Mutating a minibinder against a bacterial cupin domain

The target was a quercetin 2,3-dioxygenase C-terminal cupin domain-containing protein from Solirubrobacterales, and the sequence used may represent only one domain of it. The site lay mostly across its beta strands and adjoining loops, where hydrophobic side chains sat among charged and polar ones.

Target sequence: MRTGEQLVDGRTGVQVVVLADAHDTGGAYGLLEVALPGGTCRSVGGRPAPLRLELEILHGHLLVDGDPLRAGDQVALAGDALARWTVEAGRGVLLLVEIRPGGHLRAAVQMLLDGD

The starting minibinder, 75 residues long: MYKYYKAKEGGAVLYDLEYEKYPMIEPEGISNPELLPEIPEGVEVVEVSEEEYQKIVDELAKLRFAQWLERKRRR

Predicted structure:
């Protein structure tokens, strides 16, 4: 995956833009801007790859396993840990997702889009 | 299938012909977490090629990354 790549799932409304890939960071991480429409409810994670996600909420509220996150909040998640992401009906969420290491960026995007 | 637009005030608009919705990218981020059924009133767009659209998105992504790096330095 490369910087500037955009993926839009018209079925679910999930949108992803790659802000930085491994080339931009020397392999250390990748950075995604992710939009989740209101009413999103999905399980994220549970992948066998040893990747980590660090979330930063820019707008809206995201529940991760029932724990509310709002603008300015940050949370770290392991990619092999399954977590339920919930977005309130009527209020979408915009977030940044830092993926470590950068070589796992494509796997992280597929995990977020729920497609392989 | 998509149609590609640039917004006169900055940003980019994609029209998804299959789902008939408009994801928009504003200079400050992905503009609307909801896929819109029509371009918002007051947003002026010009249809562009896929190549021109991609150049706009590339530049917006670079800007976002630079902004994120700046925030990290202020911590």
């Amino acid at each position: 995956m490369r910087t500037g790549e955009q993926l839009v799932d018209g079925r679910t409304g999930v949108q992803v833009v790659v802000l930085a890939d491994a080339h931009d960071t020397g392999g250390a991480y990748g950075l995604l801007e992710v939009a989740l429409p209101g009413g999103t409810c999905r399980s994220v994670g549970g992948r066998p790859a040893p990747l980590r996600l660090e979330l930063e909420i820019l707008h809206g509220h995201l529940l991760v396993d029932g724990d509310p996150l709002r603008a300015g909040d940050q949370v770290a998640l392991a990619g092999d840990a399954l977590a339920r992401w919930t977005v309130e009906a009527g209020r979408g969420v915009l977030l940044l997702v830092e993926i470590r290491p950068g070589g796992h960026l494509r796997a992280a995007v597929q995990m977020l889009l729920d497609g392989d | 299938m998509y149609k590609y637009y640039k917004a006169k005030e900055g940003g980019a608009v994609l029209y998804d012909l299959e789902y008939e919705k408009y994801p928009m990218i504003e200079p400050e981020g992905i503009s609307n977490p909801e896929l819109l059924p029509e371009i918002p009133e007051g947003v002026e767009v010009v249809e562009v090629s896929e190549e021109e659209y991609q150049k706009i998105v590339d530049e917006l992504a670079k800007l976002r990354f630079a902004q994120w790096l700046e925030r990290k330095r202020r911590r």

All structures and binding outcomes here were computed, and none was tested by experiment. Each variant was built on the best design so far, called the template, and compared with it. Mutations came in pairs, so neither member could take sole credit or blame.

With V57R and R64Y installed, the starting design was predicted to become a far inferior binder. Both positions lay in the binder's helix, where V57 had rested against target G4, while R64 had touched target L19 and formed a salt bridge with target E33. Tyrosine cannot supply that positive charge, and arginine may have crowded position 57. The variant had no reliable placement on the target, so these were inferences from the old contacts.

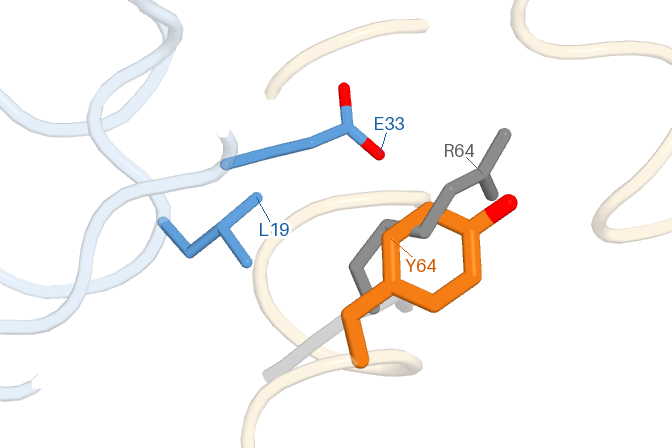
R64Y near target L19 and E33, with the old side chain gray, the new one orange and target residues blue. Only one of the repeated predictions is pictured each time, with dashes for its possible hydrogen bonds; the text follows the consensus of the predictions, so the two can differ.

With the template as the baseline, I25L and E34Y lowered predicted affinity. The binder's strand residue I25 had leaned on target Q6, and its loop residue E34 had lain against target P37 and hydrogen-bonded to the backbone of target G38. Neither replacement held a consistent contact, and the binder shifted, losing contacts with target V8, G10 and R11.

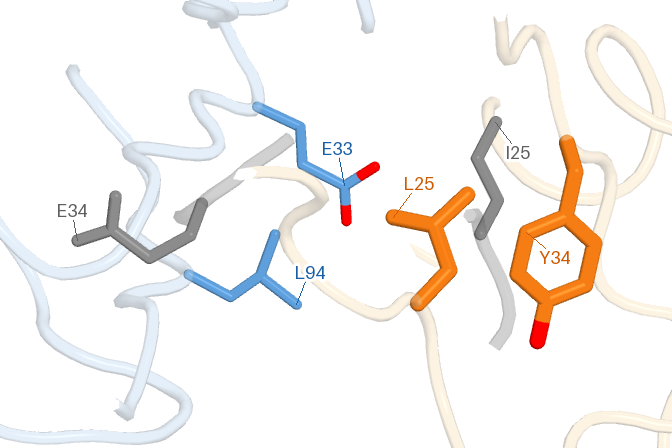
E34Y and I25L, with the old binder laid onto the new pose and target E33 and L94 drawn.

Given R64L and R75Q, the model expected greatly diminished binding. No dependable arrangement of the complex emerged. The binder's terminal R75 had only grazed target E56 and Q74, which made the lost charge at binder position 64 the likelier cause.

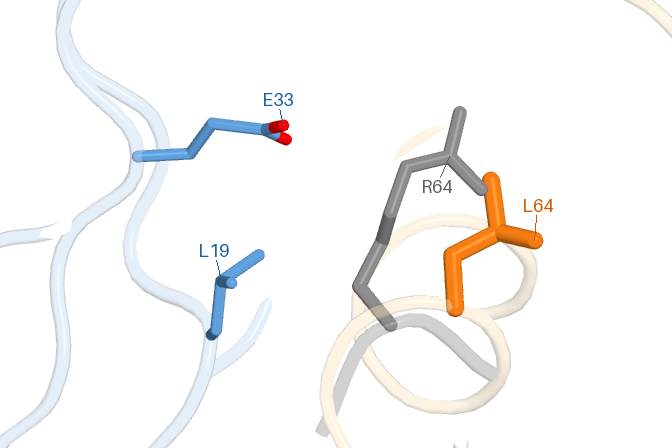
R64L near target L19 and E33, with the variant laid onto the earlier design's pose.

The thing to know about Y19N and K72R was that they greatly strengthened the predicted interaction. Binder Y19 had lain against target G10 and R11, whereas asparagine made no lasting contact. In the helix, R72 kept the lysine's salt bridge to target E98, despite sitting near the like charge of target R100, and binder P33 gained contact with target L94. Arginine's broad charged group can pair well with a carboxylate, but the contacts did not explain so large a gain. This variant became the template.

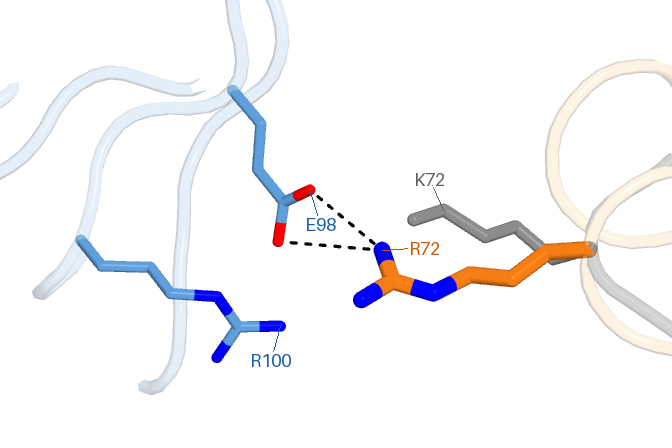
K72R beside target E98 and R100.

The L35M and R64I variant was predicted to bind much worse. Binder L35, in a loop, had nestled against target V8, G13 and Q15. Methionine kept the hydrophobic character there in a different shape, while isoleucine removed the charge facing target E33. The model could not place this binder with confidence.

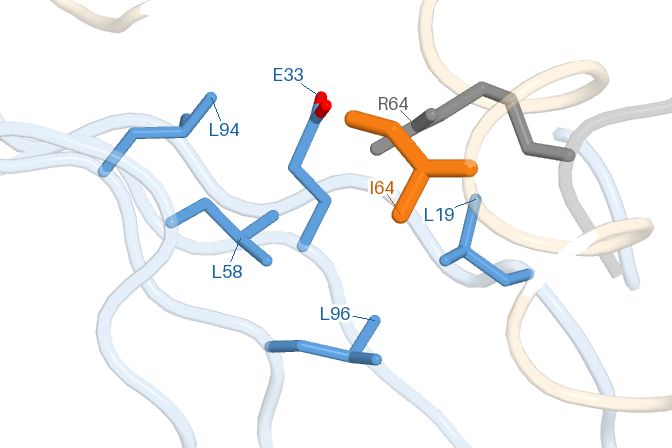
R64I with target L19, E33, L58, L94 and L96.

Once K21L and I30L were installed, the binder was expected to be far inferior. Binder K21 had hydrogen-bonded to the backbone of target G10, which leucine merely brushed. In the binder's loop, L30 still met target V17, E33, A35 and L94, but lost the isoleucine's contacts with target Q15 and V34 and its backbone hydrogen bond to target E33. Moving a branch point may have been enough to unsettle the loop.

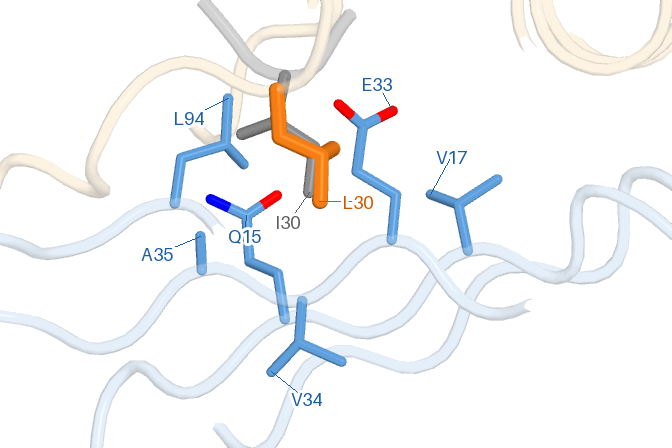
I30L among target Q15, V17, E33, V34, A35 and L94.

Relative to the template, N32A and Q54E sharply lowered predicted affinity. Binder N32 had made a backbone hydrogen bond to target Q15. Alanine has the same backbone groups yet lost it, suggesting that asparagine had helped shape the loop, and neighbouring P33 also left target V93 and L94. In the helix, E54 traded a hydrogen bond to the backbone of target G4 for a salt bridge with target R2, which did not rescue the pair.

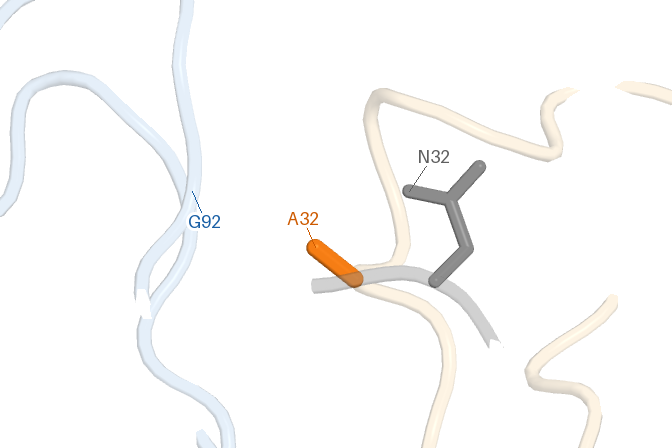
N32A with target G92.

Given L35S and W68L, the expected binding was severely diminished, with no trustworthy pose. The binder's helical W68 had spread across target Y29, L31, L96 and E98, a surface that leucine was probably too small to cover. Serine meanwhile removed most of the hydrophobic side chain that had met target V8.

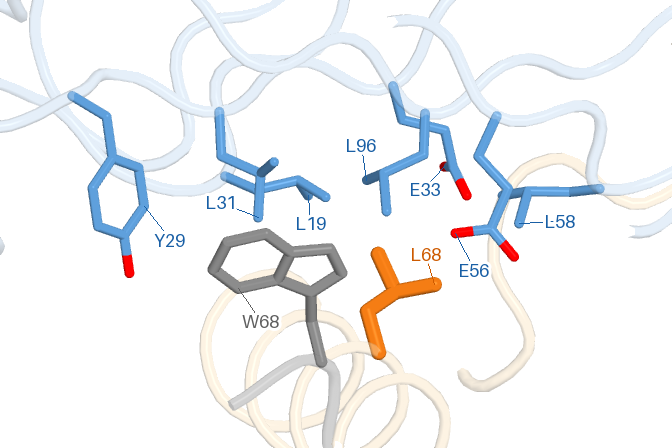
W68L with target L19, Y29, L31, E33, E56, L58 and L96.

Y15K and L17E together greatly weakened the modelled interaction. Both original residues had sat at the fringe, binder Y15 near target Q6 and V8, and binder L17 near target V8 and G10. K15 gained a hydrogen bond to target Q6, while E17 held no stable contact. Binder K21, P23 and I25 all lost contacts, so the new charges may have disturbed how the binder's strands sat.

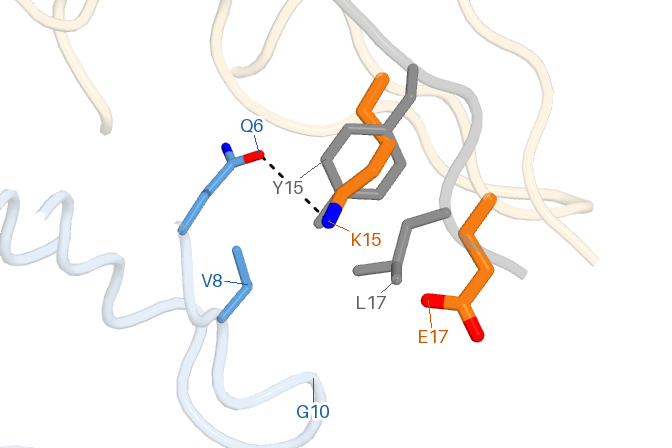
Y15K and L17E near target Q6, V8 and G10.

The L35A and R75K variant bound much worse in the prediction. Alanine kept none of the leucine's contacts with target V8, G13 and Q15, presumably for lack of reach. Binder K75 gained a hydrogen bond to target Q74, and binder E34 one to the backbone of target G92, but these did not compensate.

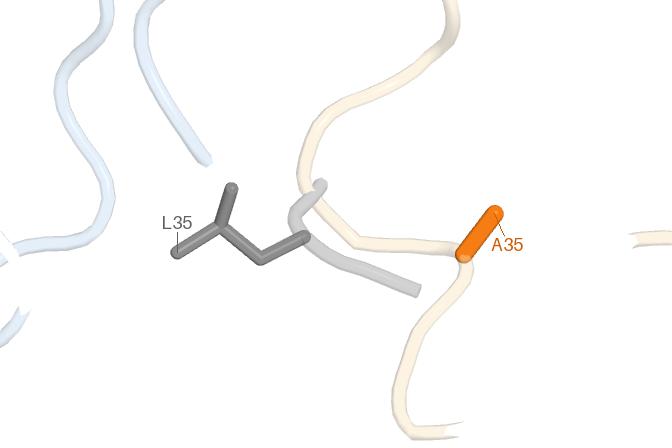
L35A, with the old binder laid onto the new pose and no target residue close enough to draw.

With P33A and A61Q installed, the model gave a far inferior binder whose position was uncertain. Binder P33 had lain against target G92, V93 and L94, and its ring probably stiffened the loop. The helix's A61 had sat against target L19, where glutamine may have been too bulky or too polar.

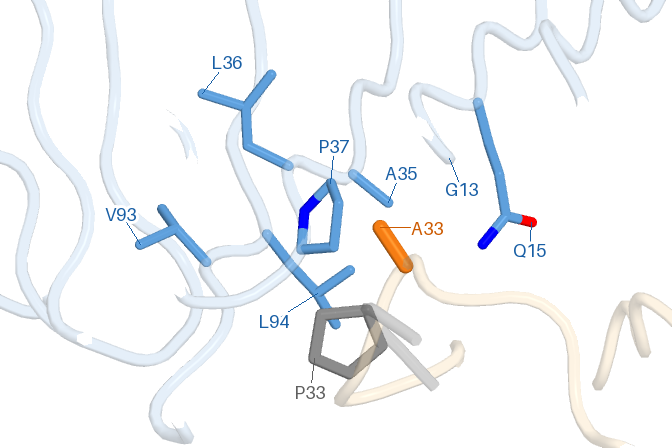
P33A near target G13, Q15, A35, L36, P37, V93 and L94, with the variant laid onto the earlier design's pose.

Against the template, I25T and R75Q cut predicted affinity steeply. Like leucine earlier, threonine at binder position 25 failed to hold target Q6, hinting that both the size and the branching of isoleucine mattered. Binder Q75 hydrogen-bonded to target Q74, but binder I30 and P33 lost hydrophobic contacts.

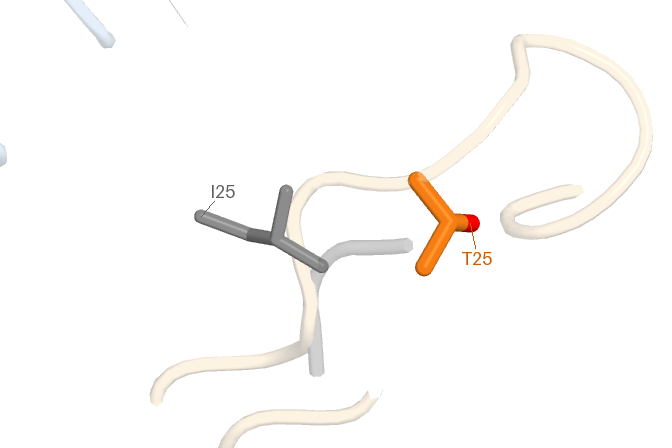
I25T, with the old binder laid onto the new pose and no target residue close enough to draw.

Given P23A and S31P, the model expected improved binding. In the binder's strand, A23 preserved the proline's contact with target V8. In the loop, S31 had made no persistent contact, whereas P31 settled against target E33 and L94. Proline plausibly added nonpolar surface while restraining the loop. Binder N19 gained contact with target G10, although binder K21 lost its hydrogen bond there. Both mutations were carried into the new template.

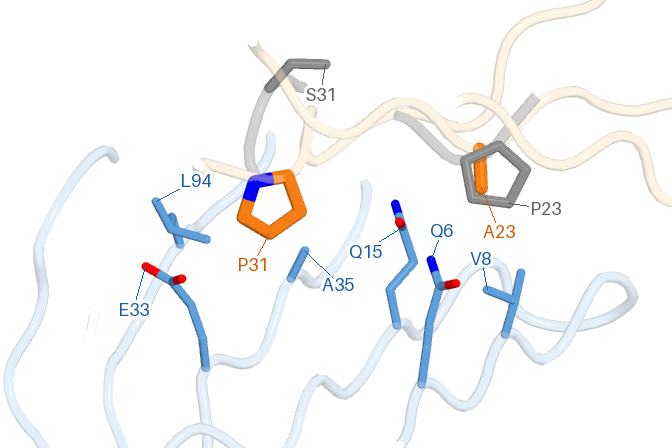
P23A and S31P with target Q6, V8, Q15, E33, A35 and L94.

The notable thing about L35N and A61E was how much they weakened the predicted interaction. No credible pose was found. Each put a polar group where a nonpolar binder side chain had met a hydrophobic one, target V8 for position 35 and target L19 for position 61. Burying such groups without partners usually costs energy.

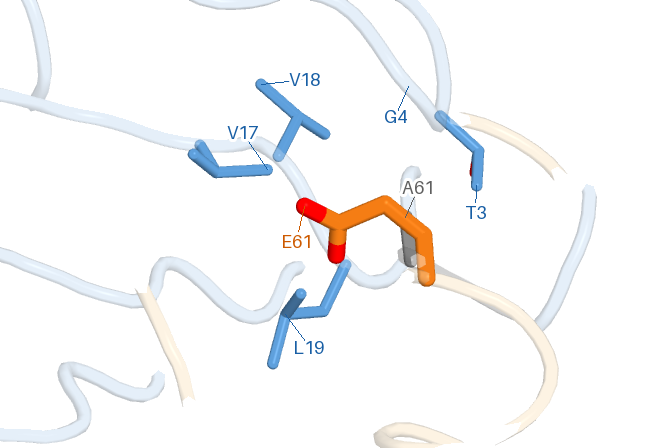
A61E near target T3, G4, V17, V18 and L19, with the variant laid onto the earlier design's pose.

The G29V and L35I variant was expected to bind far worse. Binder position 29 stayed marginal, skimming target L94 instead of target E33. Isoleucine at 35 kept target G13 but lost V8 and Q15, and binder N32 and E34 lost hydrogen bonds to target Q15 and G38. Hydrophobicity alone seemed insufficient at 35, though replacing a flexible glycine could also have strained the loop.

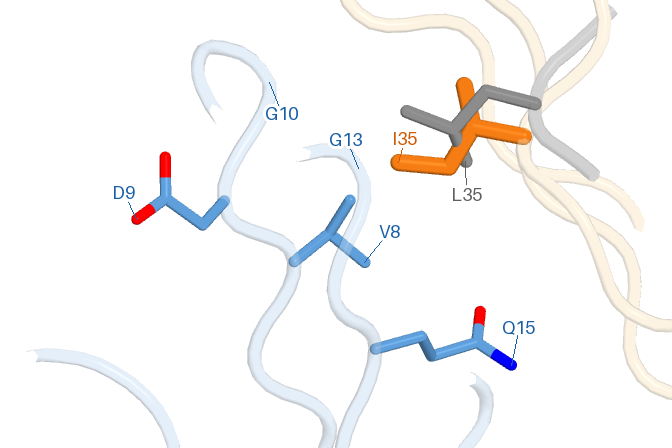
L35I with target V8, D9, G10, G13 and Q15.

With L14V and E34A in place, the design was predicted to be a much poorer binder. The binder's strand position 14 only brushed target Q6 before and after. Binder E34 had touched target P37 and hydrogen-bonded to the backbones of target G38 and G92, all of which alanine gave up for a glancing contact with target Q15. That loss was the more visible explanation.

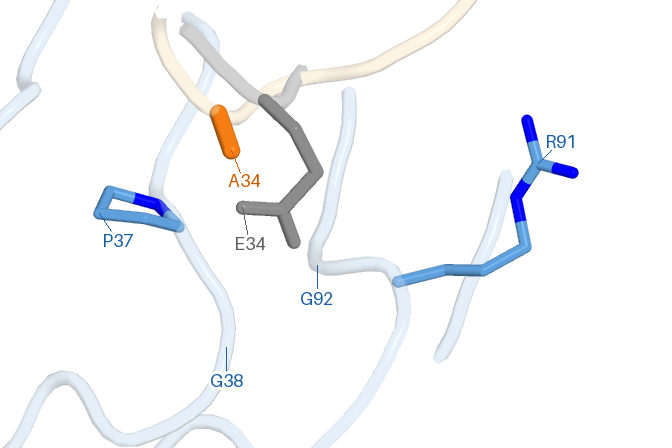
E34A near target P37, G38, R91 and G92.

Taking the template as the baseline, A23L and R64W lowered modelled affinity considerably. Binder L23 added target Q15 to its contact with V8, and binder W64 lay against target L19, E33 and L96. However, the salt bridge was gone, binder E34 left target P37 and G38, and binder L35 left target V8. The added bulk may have displaced the loop, and no uncharged replacement for R64 had fared well.

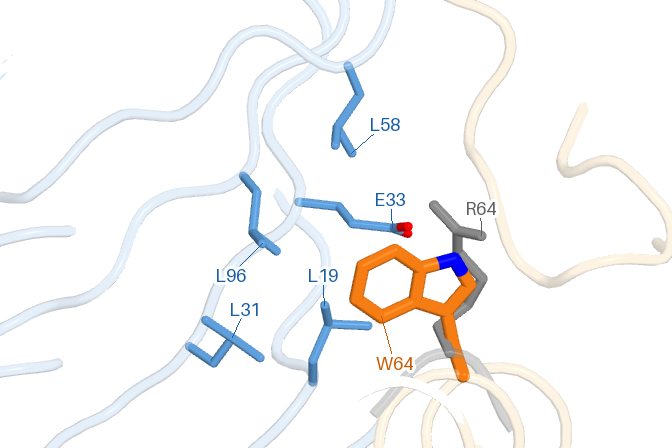
R64W with target L19, L31, E33, L58 and L96.

Given Y53D and V57L, the model expected much diminished binding and could not settle on a pose. In the binder's helix, Y53 had hydrogen-bonded to target Q6, probably beyond an aspartate's reach. Binder V57 had only skirted target G4, Q6 and V17, but leucine, like arginine earlier, may have needed more room than was available.

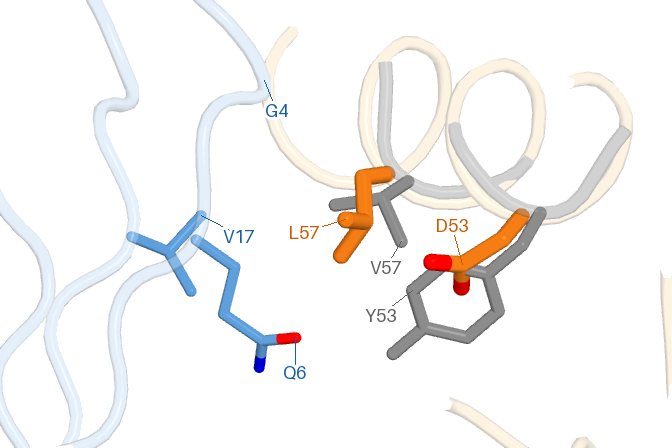
V57L and Y53D near target G4, Q6 and V17.

What stood out about A23G and E34K was that they greatly weakened the predicted interaction. Glycine removed the binder's methyl group that had met target V8. Lysine, which cannot accept hydrogen bonds from backbone amides as glutamate can, held no regular contact, and binder N32 lost its bond to target Q15.

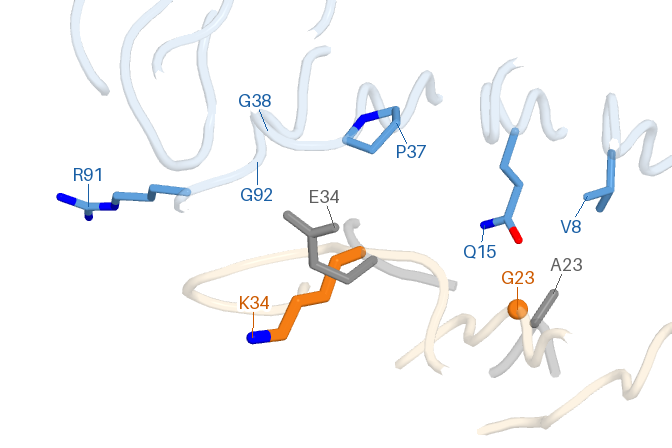
E34K and A23G with target V8, Q15, P37, G38, R91 and G92.

The best design overall carried Y19N, P23A, S31P and K72R. It was predicted to bind far better than the start, with a confidently modelled interface.

Final sequence: MYKYYKAKEGGAVLYDLENEKYAMIEPEGIPNPELLPEIPEGVEVVEVSEEEYQKIVDELAKLRFAQWLERRRRR

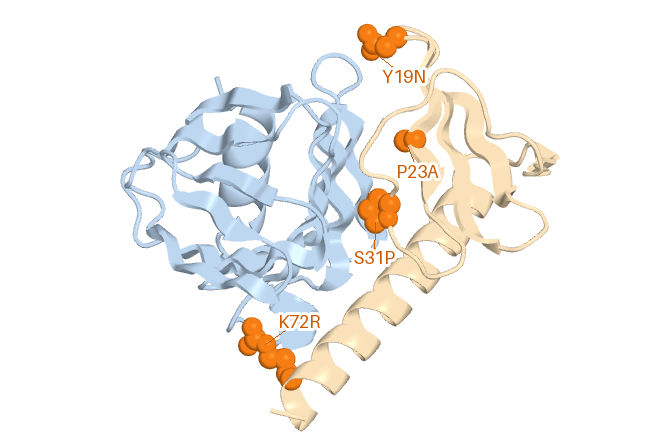
The whole final complex, with the target pale blue, the binder pale orange and side chains that differ from the start as orange spheres.

For this target, the predictions favored a binder that combined a closely fitted loop with a helix bearing hydrophobic and positive side chains. The loop did best with prolines at 31 and 33 near target L94 and G92, asparagine at 32 by target Q15, glutamate at 34 for the target backbone at G38 and G92, and leucine at 35 against target V8, G13 and Q15. Nearby, the favored binder residues were a small alanine at 23 and isoleucines at 25 and 30.

Along the helix, the predictions favored Y53 and Q54 as hydrogen-bonding partners for target Q6 and G4, a small A61 against target L19, and aromatic F65 and W68 over the patch around target L31. Binder arginines 64, 71 and 72 paired with target E33, E56 and E98, respectively. With the caveat that every mutation had a partner, the predictions argued against removing the charge at binder position 64, enlarging 57 or 61, shrinking 68, or replacing E34 or L35, even with a close chemical relative of leucine. New polar contacts at the fringe never made up for those lost within the main interface.